Student: How does a minibinder grip a site that mixes hydrophobic side chains, charged arginines and a strand's polar backbone? The target is a methyltransferase type 11 domain-containing protein from a Gammaproteobacteria bacterium.

Target sequence: MKNILKFLLPILFLLNASNFYSHDLKGAIASDDRTPKNTLRDTYRNPYETLSFFGIESDMTIIELSPGGGWYTEILANYIHYPGTLIAAHFNADSDIGYYRRSRANFEKKISNNPMYGRVEIVDLDSSLGDLESVDAVLTFRNLHNWLGPKMDDIFSNTFAVLKPGGVFGSSRT

Starting binder, 65 residues: QFPFPNYENREDGDDEDEDDEDEVTDEQFKEIIKELKPFAEKNPDLPLEFPMKDDDDFVVKVEEK

Predicted complex (target, then binder):
Amino acid sequence: MKNILKFLLPILFLLNASNFYSHDLKGAIASDDRTPKNTLRDTYRNPYETLSFFGIESDMTIIELSPGGGWYTEILANYIHYPGTLIAAHFNADSDIGYYRRSRANFEKKISNNPMYGRVEIVDLDSSLGDLESVDAVLTFRNLHNWLGPKMDDIFSNTFAVLKPGGVFGSSRT
Amino acid sequence: QFPFPNYENREDGDDEDEDDEDEVTDEQFKEIIKELKPFAEKNPDLPLEFPMKDDDDFVVKVEEK
């Protein structure tokens, strides 16, 4: 008579275990969902130390500026869970620059081809990033030097406008 | 304004190992951090905390209060 209860207990434990694993940054970095070529770069880029330095938590709303091929997007998408979201501010899909256009198209294909990216949204880097004081963190990796000069003021203005009080802007050169 | 490479002639399958990509130099990293001060001076109503940095990273926090 108690056999049904025995099956229900393992099912409840598995559901709770998935929430625990989902909130583990080391687990997100170690995920089998990552592109194998990208994982070979971990010893150079130190994603655990970098994201820990930024203070990233799994329930955050995060904007990633200029994610490129999605090296960090793979980690962040796996780590972020409800109610958190990841907003990828990417090159304009209609850019006159062929590389930007192709990079955006490849990123969209990456995001659409795997359900792990279900909490990822894509916006244009040169548009409004969102509502005032609406996000917990704005991050960028190996990209900020491309905006040195007058464009940097626009990047800072747009970034700090959408950050909540206590929110962070984080940048890594690796 | 022109120190950054133009990516227009790169193909999707032409990417090298990430070690071969344009890296942010120490000089560029210092220049990026230096731009925060003039920005904060132009925007005195935006309450930013002092930037924190290490060798490879920086973070700027918006004040909680």

Tutor: Nonpolar surfaces need covering, while polar groups need partners. This binder starts with a helix, strands and a long acidic loop against the site. Every structure and binding effect here is computed rather than measured.

Student: What do the binder substitutions D22Q, V24P and P51I do?

Tutor: Together they are predicted to boost binding, and this variant becomes the working design. In the loop, Q22 gains a backbone hydrogen bond to target H145, while P24 gains one to target R173 but leaves R142. On the first strand, I51 reaches target F53, where proline had no steady contact. Any of the three may contribute.

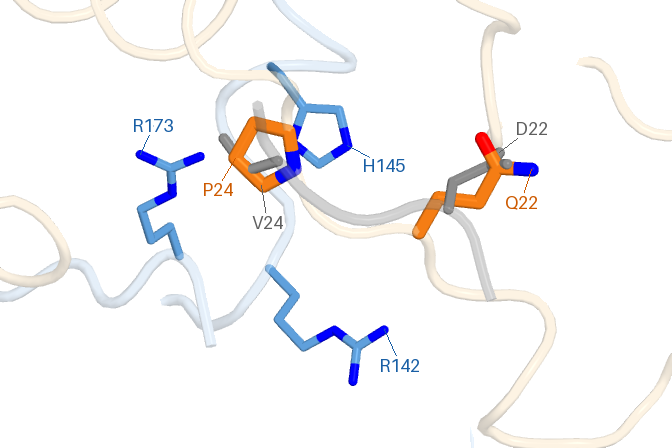
V24P and D22Q near target R142, H145 and R173, with old side chains gray, new ones orange and target residues blue. Each close-up shows one of several predicted models, with close polar atoms joined by dashes; only those that persist from model to model count as bonds in the text.

Student: What about F4P, E23I and F29L?

Tutor: Predicted binding hardly changes, so the working design stays. Loop position 4 trades a glancing contact with target N146 for packing on Y100. I23 gives up glutamate's hydrogen bond to target Y44 and rests on R142, while helix position 29 still meets target R173. Gains and losses may cancel.

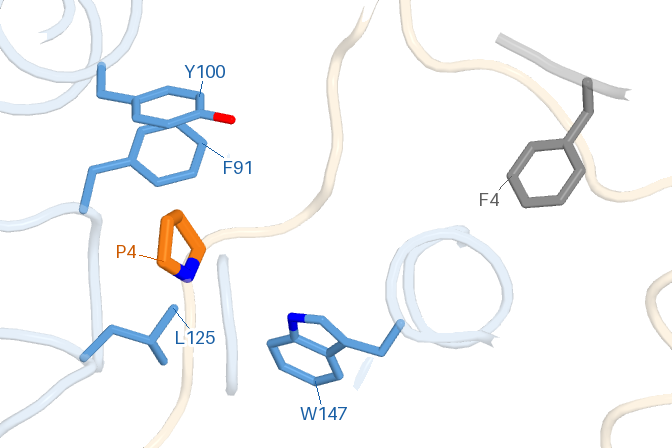
F4P near target F91 and Y100, with the old binder overlaid on the new pose.

Student: And N6R, E23Y and E63M?

Tutor: These leave predicted binding about level and are dropped. Y23 hydrogen-bonds to target R173 instead of Y44, perhaps an even exchange. Binder loop positions 6 and 63 make little contact either way.

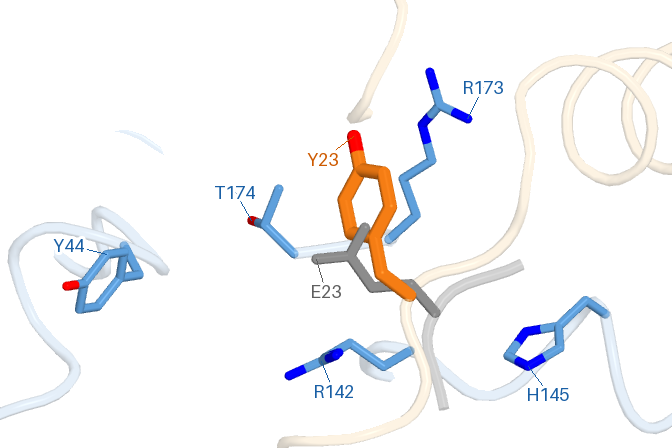
E23Y with target Y44, R173 and T174.

Student: How do E23S, P24S and D57N fare?

Tutor: Binding is expected to stay much the same, and none is kept. S23 loses target Y44, but S24 preserves proline's contacts. On the second strand, N57 retains the hydrogen bond to target S172, though not T50. Neither negative charge seems essential here.

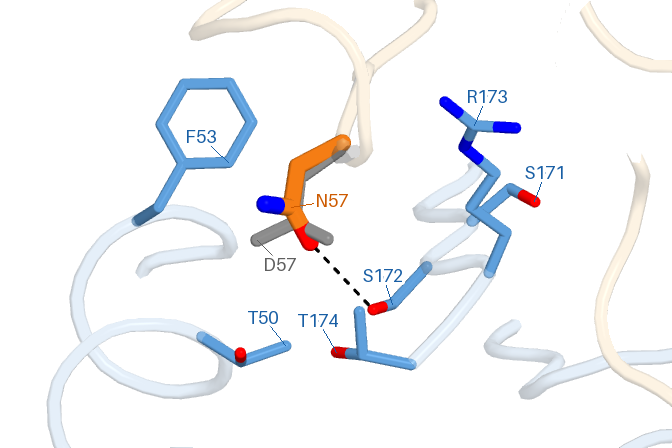
D57N with target T50, F53 and S172.

Student: What happens with R10M, L36K and E64R?

Tutor: This variant is predicted to diminish binding greatly and is discarded. Helix residue L36 lies against target F156, which lysine only grazes, and a charge probably suits that hydrophobic patch poorly. M10 stays on target Y99. R64 gains a salt bridge to target E133 and backbone hydrogen bonds, but the pose shifts and binder F39 loses target F160, so the cause is uncertain.

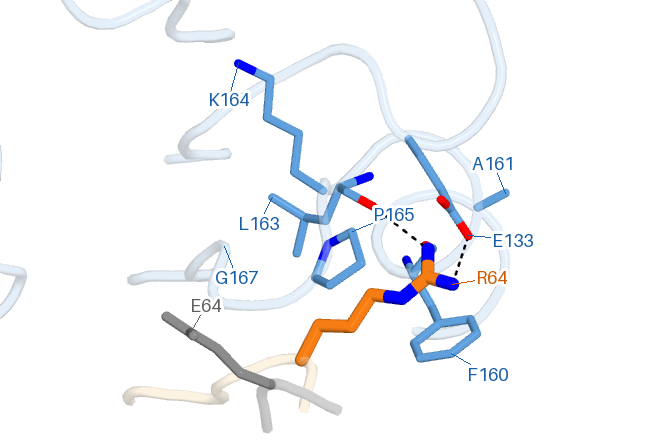
E64R near target E133, F160 and L163, with the old binder overlaid on the new pose.

Student: What about N9F, E11D and F58V?

Tutor: Predicted binding diminishes sharply, so the working design stands. On the second strand, F58 nestles against target L144, F169 and S171. Valine keeps the backbone hydrogen bond to target S171 but loses that packing, the likeliest cost. In the loop, F9 finds no steady partner, while D11 adds hydrogen bonds to target Y99 and R102.

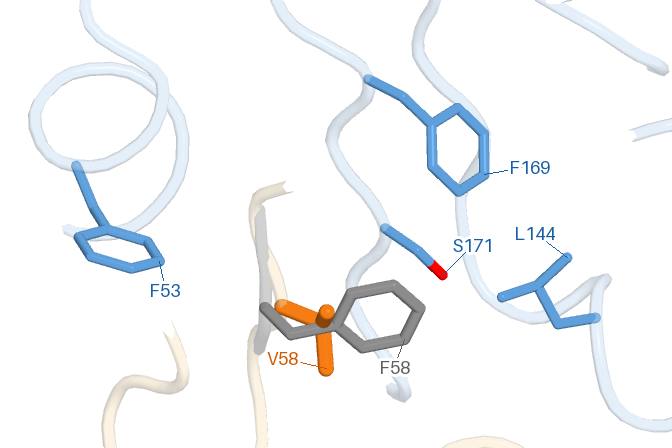
F58V with target L144, F169 and S171.

Student: And E21L with W29 in place of phenylalanine, F29W?

Tutor: The pair is predicted to boost binding and joins the working design. Loop residue L21 keeps its backbone hydrogen bond to target R142 and adds packing there. The larger ring of W29 extends from target R173 to S171 and S172. Both may help by covering more surface, since even arginine offers a nonpolar stretch to lie against.

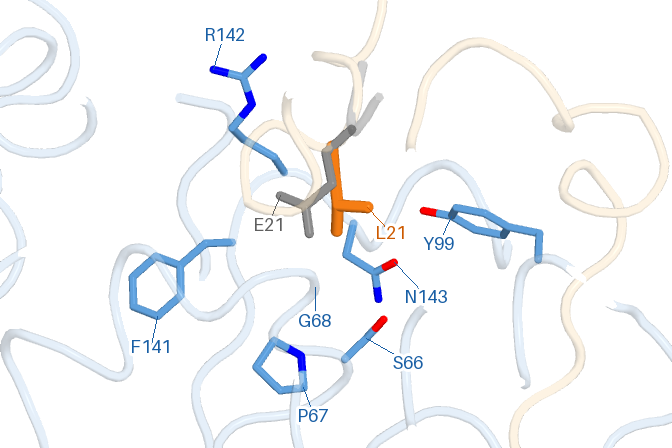
E21L with target G68, R142 and N143.

Student: What comes of Q1M, L46F and F58Y?

Tutor: They are predicted to diminish binding substantially and are left behind. M1 gains contact with target D126 and N158, and loop residue F46 with target F160. However, Y58 loses target L144 and F169, along with the backbone bond to S171. Its added hydroxyl may fit that nonpolar space badly.

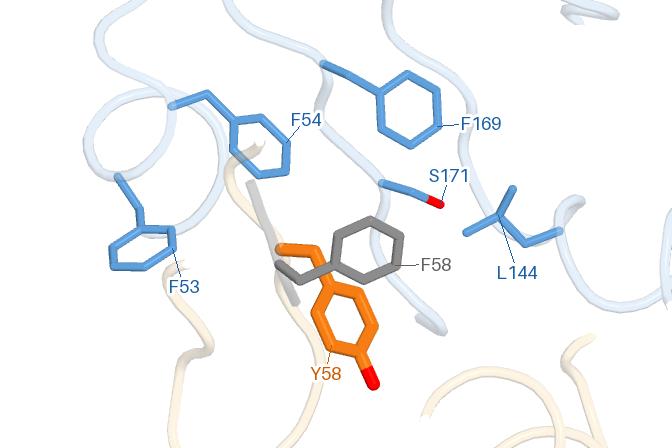
F58Y with target F53, L144, F169 and S171.

Student: How about Y7P, K53L and D56E?

Tutor: Little changes in predicted binding, and the working design stays. Loop residue P7 holds only target Y99, losing tyrosine's wider packing and hydrogen bonds to N143 and N146. Strand residue L53 exchanges target E49 for K2 and I4, and E56 keeps the backbone bond to target R173. The contacts don't clearly explain why losing tyrosine costs so little.

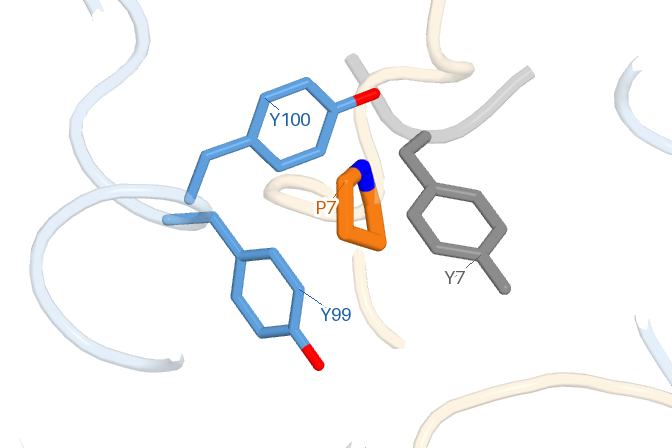
Y7P near target Y99 and Y100, with the old binder overlaid on the new pose.

Student: And D15E with K61R?

Tutor: The predicted effect is roughly neutral, so neither is adopted. Both preserve charge. Loop position 15 still lacks a steady partner, and strand position 61 still lies against target G166 and V168.

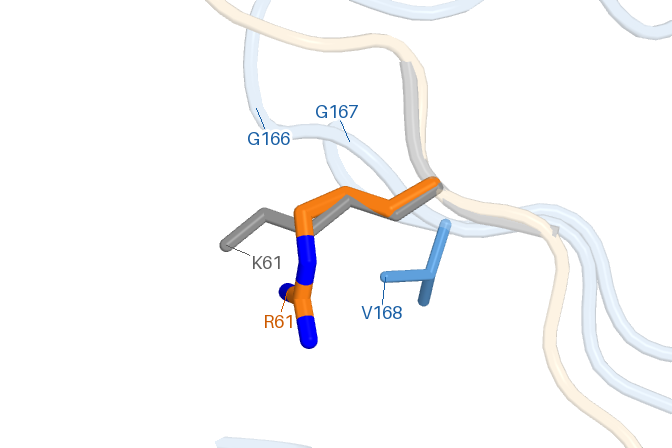
K61R with target G166, G167 and V168.

Student: What do D20K, K53L and F58T do?

Tutor: They greatly diminish predicted binding and are dropped. Loop position 20 has no stable contact before or after, and L53, tolerated earlier, stays on target F53. Like valine, T58 keeps the backbone bond to target S171 without phenylalanine's packing, making it the main suspect. Binder L21 also loses target R142.

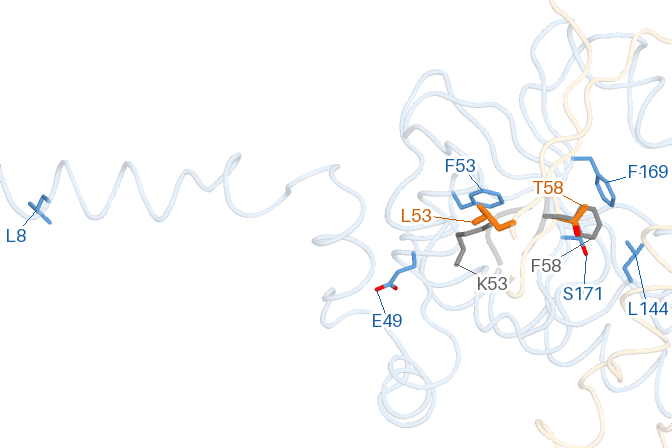
F58T and K53L with target E49, F53, L144 and F169.

Student: What about D54K, F58R and V60L?

Tutor: Binding is predicted to diminish steeply, leaving the working design unchanged. K54 makes no steady contact, but the strand pairing slips: the backbone bond at position 58 moves from target S171 to R173, and that at position 60 from target F169 to S171. Arginine may be avoiding phenylalanine's hydrophobic site, though L60 could contribute.

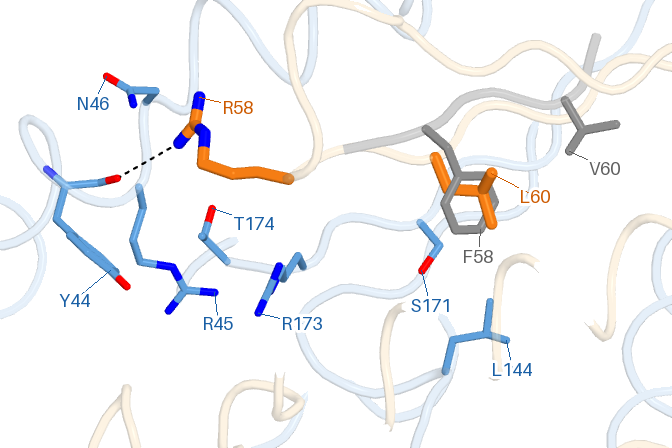
F58R and V60L near target S171, R173 and T174, with the old binder overlaid on the new pose.

Student: How do P24D and E31D fare?

Tutor: This pair is predicted to diminish binding and is not kept. D24 adds hydrogen bonds to target H145 and R173, and helix residue D31 still meets target L148. Yet the pose shifts, and binder F2 loses target L65, L125 and I155. Those distant losses may outweigh the local gains.

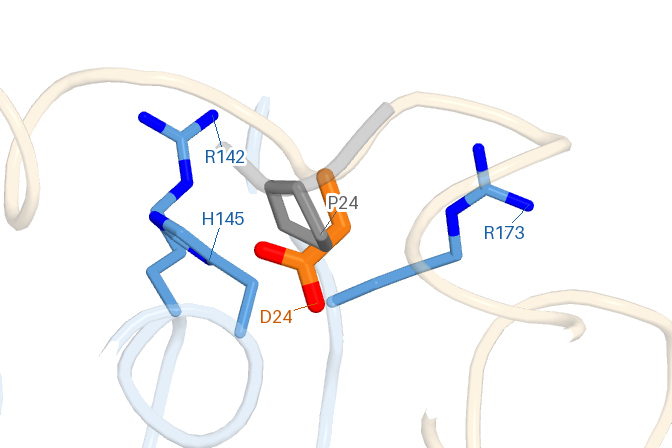
P24D with target R142, H145 and R173.

Student: And I32V, F39Y and V62L?

Tutor: These are predicted to boost binding, giving a new working design. On the helix, V32 keeps isoleucine's partners and adds target M152. Y39 stays against target D153, F156 and F160 while gaining hydrogen bonds to S157, so a hydroxyl plausibly suits this patch's polar rim. Strand residue L62 keeps its backbone pairing and target L163 but loses P165. No variant separates their contributions.

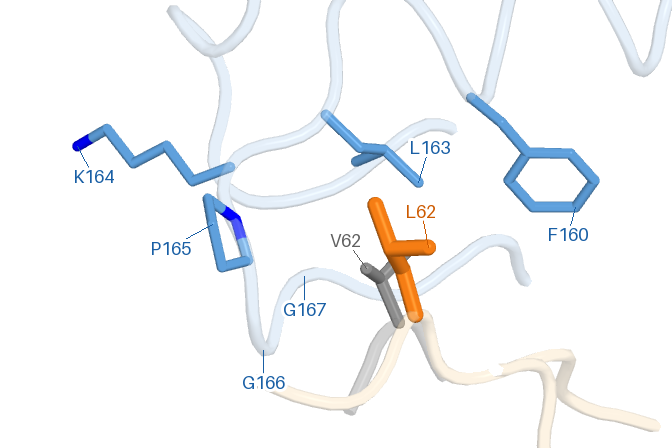
V62L with target L163, P165, G166 and G167.

Student: What happens with F4P, E35Q and D54T?

Tutor: Predicted binding diminishes greatly, so the variant is discarded. F4 now contacts target F91, Y100 and N146, with a backbone bond to Y100, and proline retains only the Y100 packing. F4P may have been tolerated earlier because phenylalanine was scarcely engaged then. Helix residue Q35 also loses target L148 and could share the blame, while position 54 remains without a steady partner.

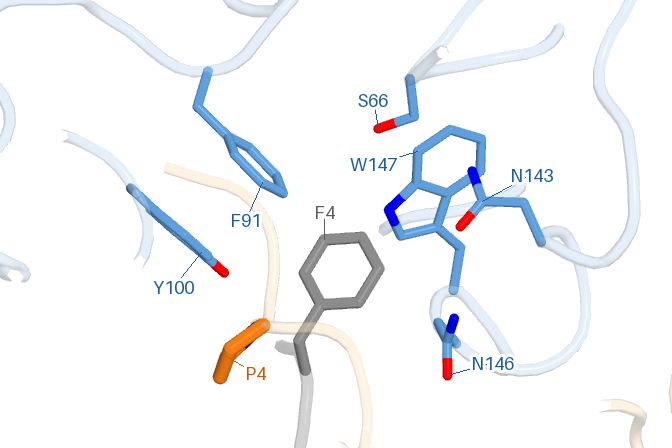
F4P with target F91, Y100 and N146.

Student: What about P24Y, W29Y and M52I?

Tutor: They are predicted to diminish binding, and the working design stays. Y24 adds hydrogen bonds to target L144 and S171, Y29 remains on target R173, and strand position 52 loses a faint contact with target F53. Meanwhile, binder Q22 loses its bond to target H145, and binder V32 leaves target M152. The bulky Y24 may disturb its neighbours.

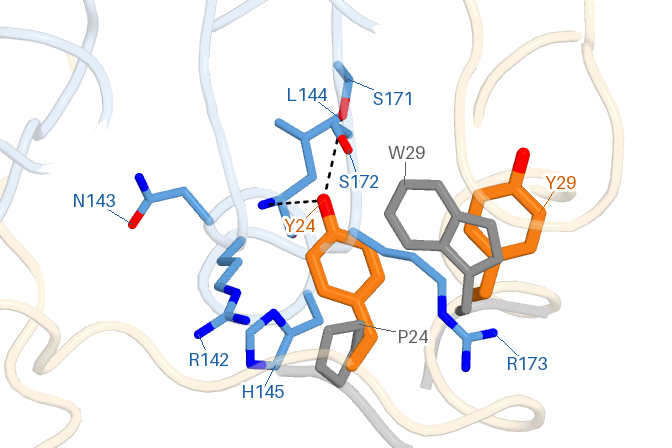
P24Y and W29Y with target L144, H145, S171 and R173.

Student: Which design is best overall?

Tutor: The working design, carrying E21L, D22Q, V24P, F29W, I32V, F39Y, P51I and V62L. It is predicted to bind far better than the start, with a confidently modelled interface.

Its sequence: QFPFPNYENREDGDDEDEDDLQEPTDEQWKEVIKELKPYAEKNPDLPLEFIMKDDDDFVVKLEEK

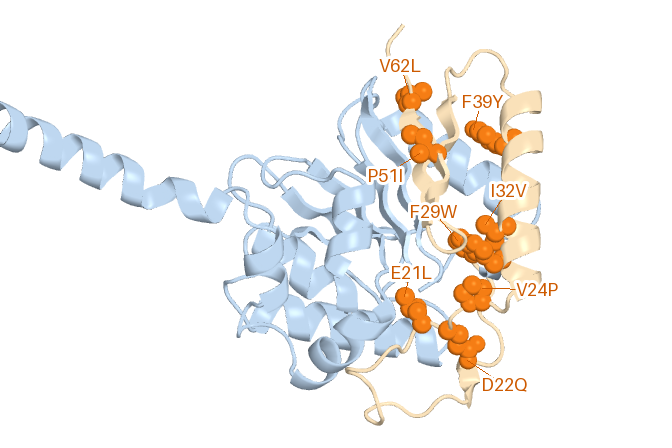
The whole final complex, with the target pale blue, the binder pale orange and side chains that differ from the start as orange spheres.

Student: So what does this target want from a binder?

Tutor: The predictions favor a strand that pairs through binder positions 58, 60 and 62 with the target backbone between G166 and S171, with phenylalanine at 58 against target L144 and F169. Alongside it, they favor a helix presenting nonpolar V32 and L36, with Y39 reaching target S157.

The preferred combinations also put binder L21 and W29 against target arginines, Q22 and P24 near target H145, and I51 on target F53. Aromatic F2 and F4 appear useful once engaged.

The predictions argue against smaller, hydroxyl-bearing or charged replacements for binder F58, lysine at 36, and aspartate or tyrosine at 24, although each comes with other substitutions. Above all, they favor adding hydrogen bonds only where the existing hydrophobic packing survives.